The target was the CRISPR-associated endoribonuclease Cas2 from a Thermoprotei archaeon.

Target sequence: MLYLIIYDITEDKIRYRISQIIMDWGGERIQYSAFKIELEPEELNNLLLKLKTIIGHTRGRITAVPICAKDLEKIITLINNYNLPRKDIIL

Starting minibinder sequence: MDEQLRELFTPEELDEFRASQRENAEELRRWGRENGLSFSPELYDALEIVFFDAVIRARRAGLSLEEIREAGSTAMNQVIEVIKEPLLS

In silico complex, binder last:
């Protein structure tokens, strides 16, 4: 299944690492923070879990969009530390 | 992202970019209606990220405001075309 992956990651080193992982998994860059990738749904879940681990406590958002007439309305968004009231993250 | 935008642009400039981004989003909504499709709010939020990521990069490359706005629209529309392509097959 074809997916669009779009992310907003503030930390430069993590953003670079995210892009490299997506490309290692066969992603094609469309824009700086937007990729197209063909994965089975279970593979997508595994990729997103790996990316979430890399992001850790860093502010960021990753959205995965299935690109298929039947499934386009089923959007997967991972929000990590975005607009959180806290935490140890300050600057 | 919002912090970077406030650092790089005046509120008035940001309002103009937001208006441009909304115009591109409304064009997609209209296309969707014409084709019997409704896209989730999460997709539009993600497209906004694409637009403003390009705006930030263009600003840091030293482009003019008009070129920056065009960069945002171009980036967003490239992603939109990727979305549309399989839906038209």
């Amino acid at each position: 299944m074809l997916y669009l992956i779009i992310y907003d990651i503030t930390e430069d080193k993590i953003r670079y690492r995210i892009s490299q992982i997506i490309m290692d998994w066969g992603g094609e860059r469309i824009q700086y923070s937007a990729f197209k990738i063909e994965l089975e749904p279970e593979e997508l879940n595994n990729l997103l879990l790996k990316l979430k681990t890399i992001i850790g406590h860093t502010r960021g958002r990753i959205t995965a969009v299935p690109i298929c007439a039947k499934d386009l309305e089923k959007i997967i968004t991972l929000i990590n530390n975005y607009n959180l009231p806290r935490k140890d993250i300050i600057l | 992202m919002d912090e970077q935008l406030r650092e790089l642009f005046t509120p008035e400039e940001l309002d103009e970019f937001r208006a441009s981004q909304r115009e591109n989003a409304e064009e997609l909504r209209r296309w969707g209606r014409e084709n019997g499709l409704s896209f989730s709010p999460e997709l539009y939020d993600a497209l906004e990220i694409v637009f403003f990521d390009a705006v930030i990069r263009a600003r840091r490359a030293g482009l003019s405001l008009e070129e920056i706005r065009e960069a945002g629209s171009t980036a967003m529309n490239q992603v939109i075309e990727v979305i549309k392509e399989p839906l038209l097959s």

All structures and changes in binding were computed predictions, not measurements.

## Variant 1: position 40

Replacing S with P at binder position 40 was predicted to enhance affinity. In this loop, serine had only grazed target I75, whereas proline rested against both L72 and I75. Its rigid, nonpolar ring probably suited that hydrophobic patch. Binder D45 also gained a salt bridge to target R61. P40 was carried forward.

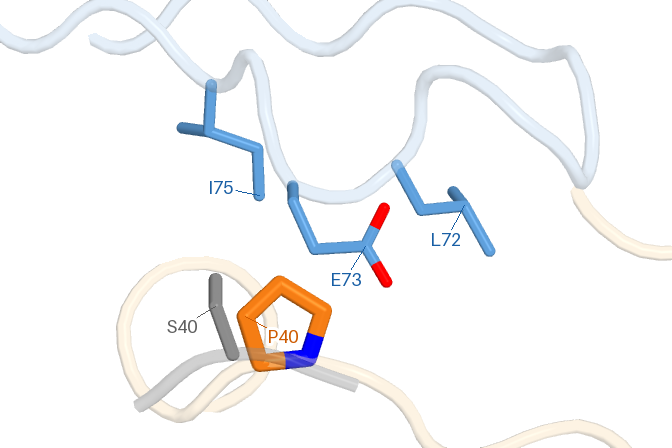
S to P at position 40 near target L72, E73 and I75, with the old side chain gray, the new one orange and target residues blue. Each close-up shows one of several predicted models, with close polar atoms joined by dashes; the discussion ignores those that don't recur across predictions.

## Variant 2: positions 35, 40 and 86

With N to H at position 35, P to S at 40 and P to A at 86, the binder was expected to bind worse than the best design so far. Position 35, in helix 2, made no steady target contact either way. S40 lost target L72, and A86, in helix 4, kept target I67 but lost L2. The pose also shifted. Reduced nonpolar contact was a plausible cause, and the variant was dropped.

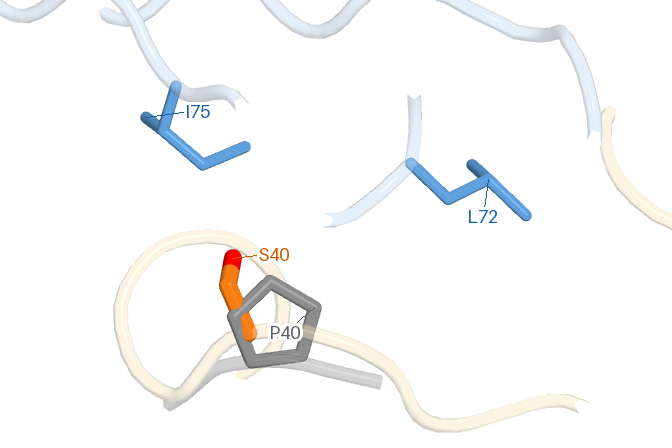
P to S at position 40, with target L72 and I75.

## Variant 3: positions 42, 46 and 53

For this binder, E to W at position 42, A to T at 46 and D to T at 53 greatly hindered predicted binding. Along helix 3, E42 had touched target I75, A46 had sat against I6 and T63, and D53 had brushed Y32 and S33. The variant could not be placed reliably, so its contacts were unknown. Bulkier side chains may have crowded the target's strands. None was kept.

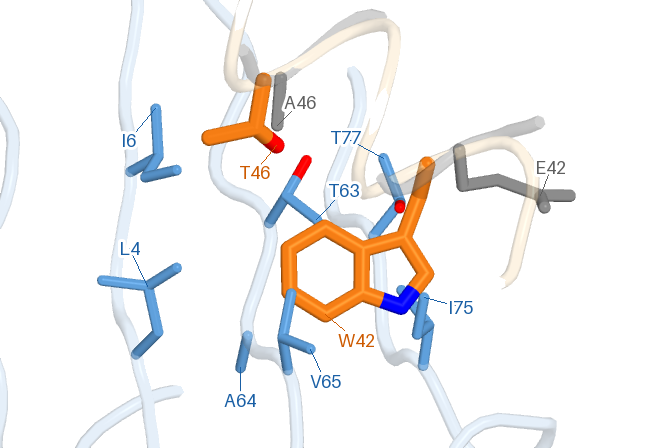
E to W at position 42 and A to T at 46, laid onto the earlier pose near target I6, T63, V65 and I75.

## Variant 4: positions 46, 75 and 79

The replacements A to P at position 46, A to V at 75 and V to L at 79 compromised modelled affinity. Positions 46 and 75 kept their partners, but L79, in helix 4, held only target L4 where valine had also reached I30 and Q31. That loss may have mattered, as may strain from a proline within helix 3. The variant was set aside.

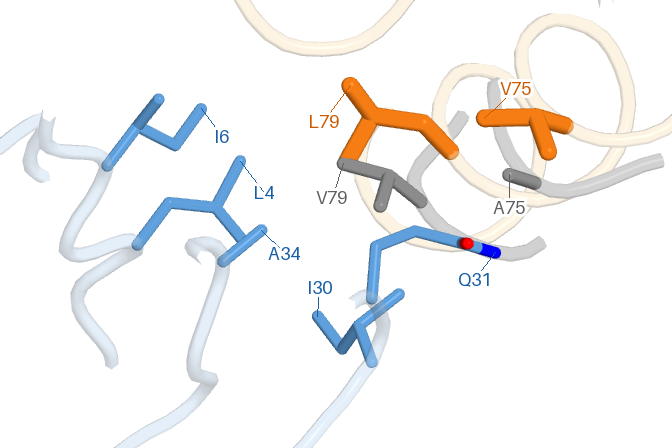
V to L at position 79 and A to V at 75, near target L4, I30 and Q31.

## Variant 5: positions 78 and 79

For Q to H at position 78 with V to L at 79, the prediction was much weaker binding. H78 preserved the hydrogen bond to target Q31 and added contact with I30, while L79 exchanged Q31 for A34. Binder V50 and V82 lost target I6 and K36, respectively. Leucine at 79 had now appeared in two discarded variants, suggesting that the smaller valine fitted better, though it was never changed alone.

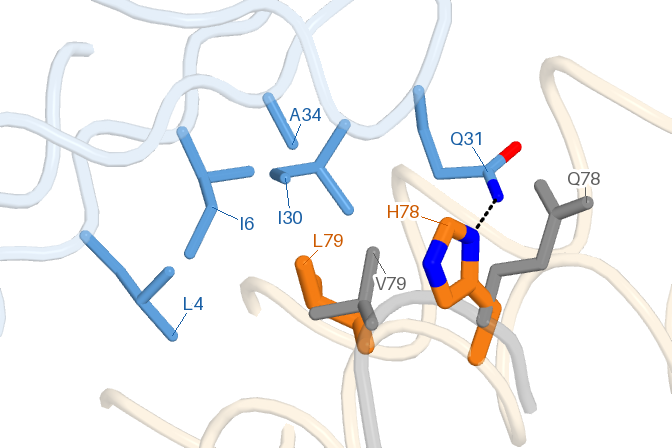
V to L at position 79 and Q to H at 78, near target L4, I30, Q31 and A34.

## Variant 6: positions 15, 18 and 78

The combination of D to E at position 15, R to F at 18 and Q to E at 78 was computed to be affinity-enhancing. In helix 2, neither D15 nor R18 had held a steady target contact. Now E15 met target K87, and F18 lay against P85, R86 and K87 near the target's C-terminus. Binder M1, D2 and L5 also reached P85, while E78 retained the hydrogen bond to Q31. An aromatic ring probably suited the proline and the nonpolar stems of the basic side chains. All three replacements were carried forward.

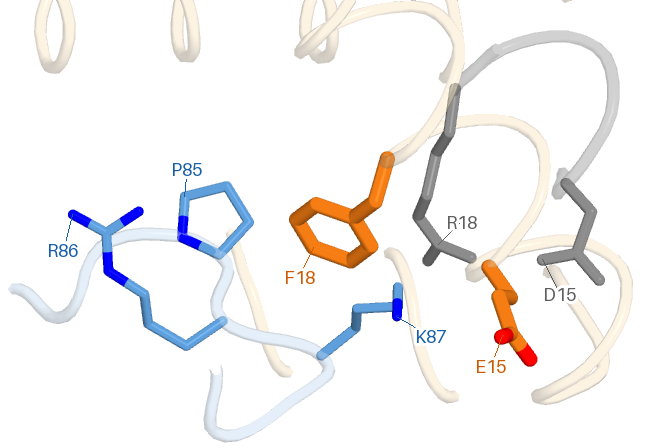
R to F at position 18 and D to E at 15, with target P85, R86 and K87.

## Variant 7: positions 2 and 38

With D to K at position 2 and S to P at 38 in place, the binder was expected to bind about as well as before. In helix 1, D2 had touched target P85 and hydrogen-bonded to the backbone of R86; K2 met I89 instead, perhaps an even trade. Loop position 38 had no steady partner in either form. The best design so far was unchanged.

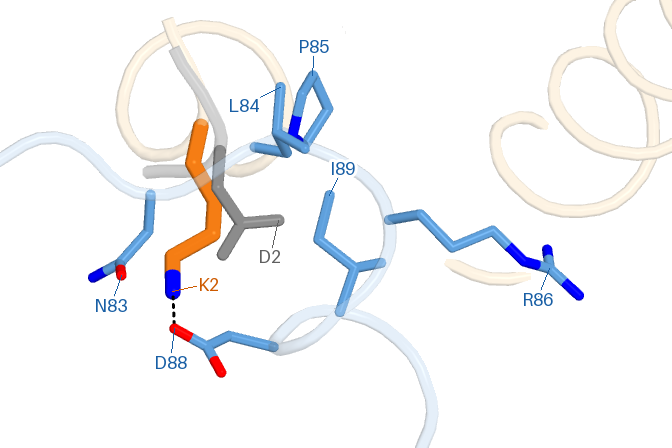
D to K at position 2, near target P85, R86 and I89.

## Variant 8: positions 15 and 18

Changing E to D at position 15 and F to R at 18 hindered predicted binding. Both positions lost their hold on the target's P85 to K87 stretch, where an arginine would also face like charges. Because E78 remained, this reversal showed that the helix 2 pair mattered, without separating its members. E15 and F18 stayed.

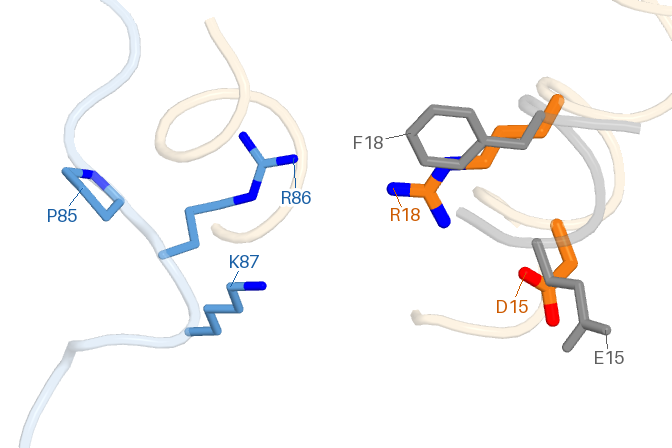
F to R at position 18 and E to D at 15, with target P85, R86 and K87.

## Variant 9: positions 15 and 22

The replacements E to D at position 15 and R to E at 22 left modelled affinity about the same. D15 lost target K87. In the same helix, E22 removed a positive charge from beside K87 but formed no steady contact. This pointed to F18 as the more important member of the earlier pair, although the two present changes might have offset each other. Neither was adopted.

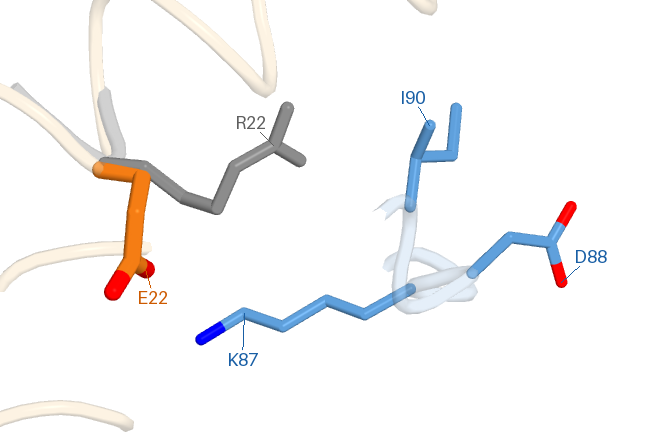
R to E at position 22, with target K87, D88 and I90.

## Variant 10: position 35

For N to H at position 35 alone, the prediction was essentially unchanged binding. Neither side chain engaged the target steadily, and N35 was retained. The decline in variant 2 therefore more likely arose from removing one or both prolines.

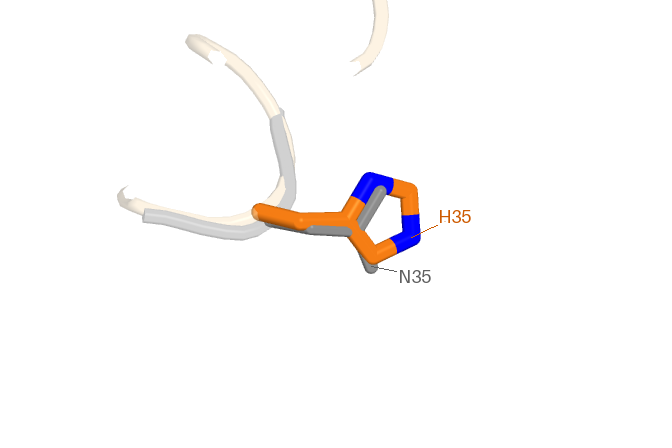
N to H at position 35, with no target residue close enough to draw.

## Variant 11: position 38

On its own, S to P at position 38 was predicted to be affinity-neutral. Neither residue made a lasting target contact, although neighboring binder L37 gained one with target L72. The result implied that K2 had also been roughly neutral in variant 7. The best design so far stood.

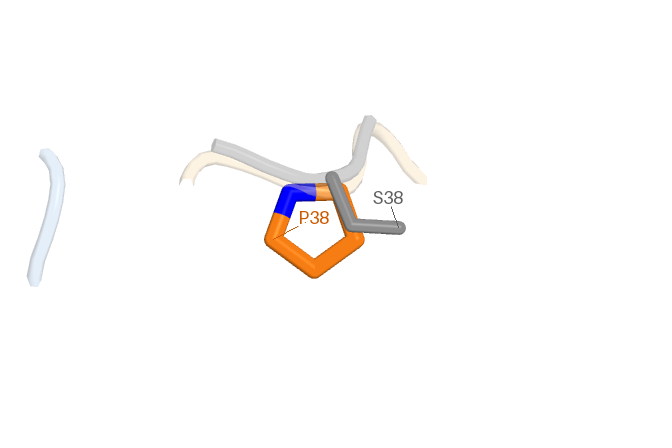
S to P at position 38, with no target residue near enough to show.

## Variant 12: positions 2, 22 and 48

With D to K at position 2, R to D at 22 and E to M at 48, the binder was expected to bind better. K2 kept target P85 but lost the hydrogen bond to the R86 backbone, and D22 removed the like charge near K87. In helix 3, M48 gave up a salt bridge to target R86 while staying against P85. Binder R6 gained a hydrogen bond to the backbone of target I89, and F18 reached I90. Less repulsion and a more hydrophobic neighbor for P85 may have outweighed the lost polar contacts. The three were carried forward together, their separate contributions unresolved.

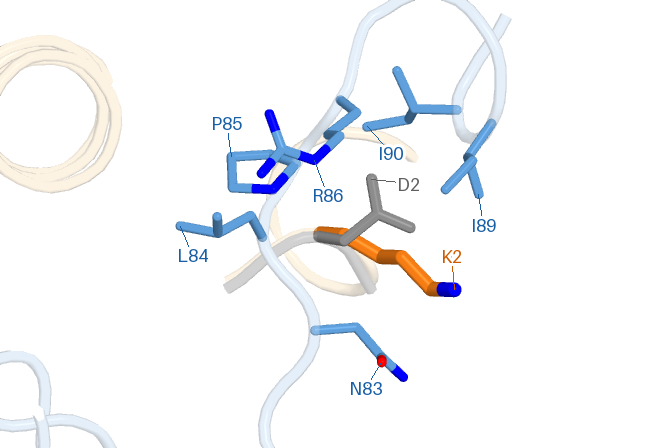
D to K at position 2, near target P85, R86, I89 and I90.

## Variant 13: positions 38 and 39

For this binder, S to P at position 38 with F to L at 39 helped predicted binding. F39 had rested on target L72, whereas P38 and L39 each only skimmed it, so the local contacts did not explain the gain. Farther away, binder V79 regained target I30, and I83 moved from target L4 to I67. The altered loop may have let helix 4 settle differently. Since P38 alone had been neutral in an earlier design, L39 or the pairing seemed responsible. Both were kept.

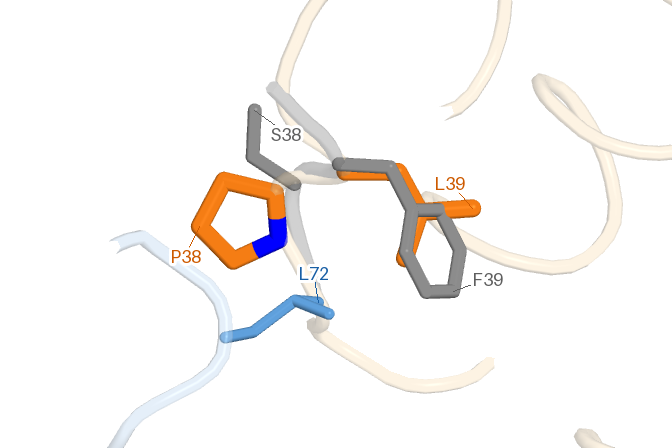
F to L at position 39 and S to P at 38, with target L72.

## Variant 14: positions 86 and 87

The replacements P to L at position 86 and L to Q at 87 severely compromised modelled affinity. At the end of helix 4, L86 kept proline's partners, target L2 and I67. L87 had covered target I67, C68 and L72; Q87 instead touched A69 and hydrogen-bonded to the backbones of I67 and A69. Those bonds may not have repaid the lost hydrophobic contact, and removing proline may have reshaped the helix end. The variant was rejected.

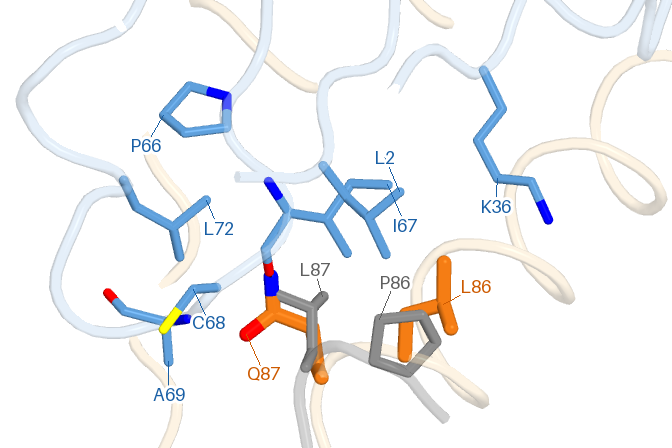
L to Q at position 87 and P to L at 86, near target L2, I67, C68, A69 and L72.

## Variant 15: positions 5 and 83

For L to I at position 5 with I to A at 83, the prediction was a large loss of binding. In helix 1, I5 retained target I90 and added P85. In helix 4, A83 scarcely reached target I67, and nearby binder P86 and L87 lost L2 and I67, respectively. A loosened hydrophobic cluster around the small alanine seemed the likelier cause, though it was not isolated. Neither replacement was kept.

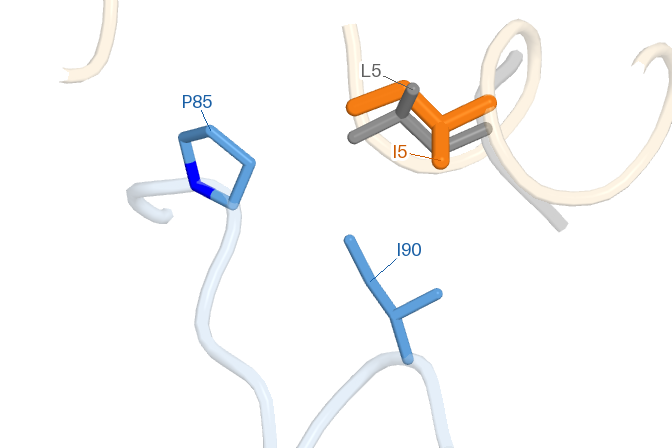
L to I at position 5, with target P85 and I90.

## Variant 16: positions 6 and 45

The pair R to F at position 6 and D to Y at 45 was computed to be strongly affinity-reducing. In helix 1, R6 had hydrogen-bonded to the backbones of target I89 and I90, which a phenylalanine side chain cannot do. In helix 3, D45 had formed salt bridges with target R61 and R86. The pose shifted, leaving F6 grazing target L78, and Y45 touching Q31 and I79 and hydrogen-bonding to N80. The charged residues had probably helped hold the target's C-terminal segment in place, and both were retained.

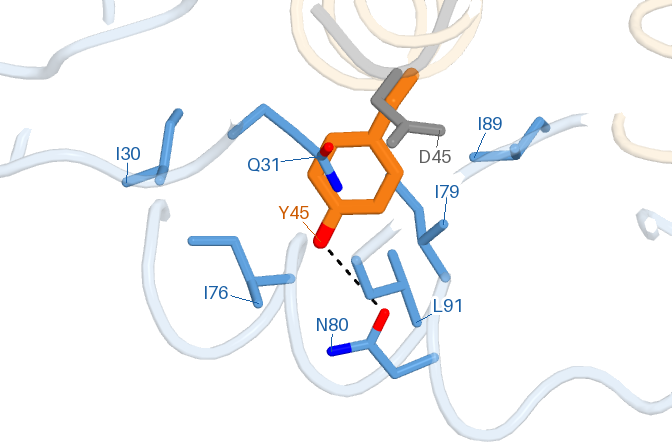
D to Y at position 45, with the old binder laid onto the new pose near target Q31, I79 and N80.

## What the predictions favored

The best design overall was variant 13, with a confidently modelled interface and far better predicted binding than the start. It carried the new residues K2, E15, F18, D22, P38, L39, P40, M48 and E78.

Final sequence: MKEQLRELFTPEELEEFFASQDENAEELRRWGRENGLPLPPELYDALMIVFFDAVIRARRAGLSLEEIREAGSTAMNEVIEVIKEPLLS

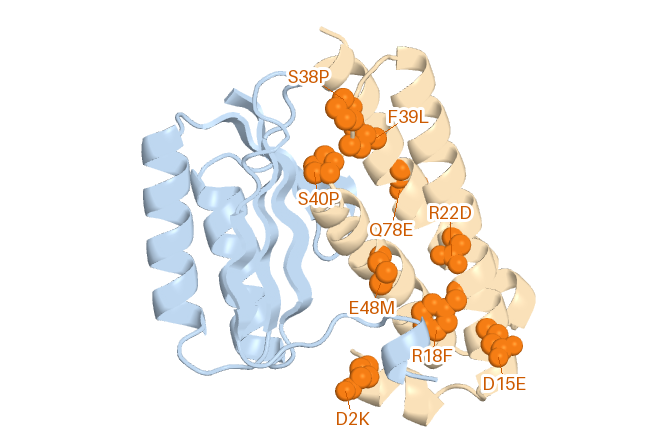
The final complex, with the target pale blue, the binder pale orange and side chains that differ from the start as orange spheres.

The predictions favored a closely fitted hydrophobic face over the target's strands and adjoining loop. On the binder, this meant a small A46 against target I6 and T63, V79 against L4 and I30, and I83, P86 and L87 around I67. Proline at 40, beside target L72 and I75, was the only gain shown by a single replacement, and P38 with L39 further improved that loop.

At the target's C-terminal segment, the favored binder offered an aromatic F18 and a nonpolar M48 around P85, with no positive charge at 22 near K87. It also kept a hydrogen-bond donor, R6, for the target backbone and an acidic D45 for target R61 and R86.

The predictions disfavored variants with a bulky residue at 42, threonine or proline at 46, leucine at 79, alanine at 83, glutamine at 87, no proline at 86, or aromatics at 6 and 45. Each of these came with other replacements, so the individual cautions remained inferences.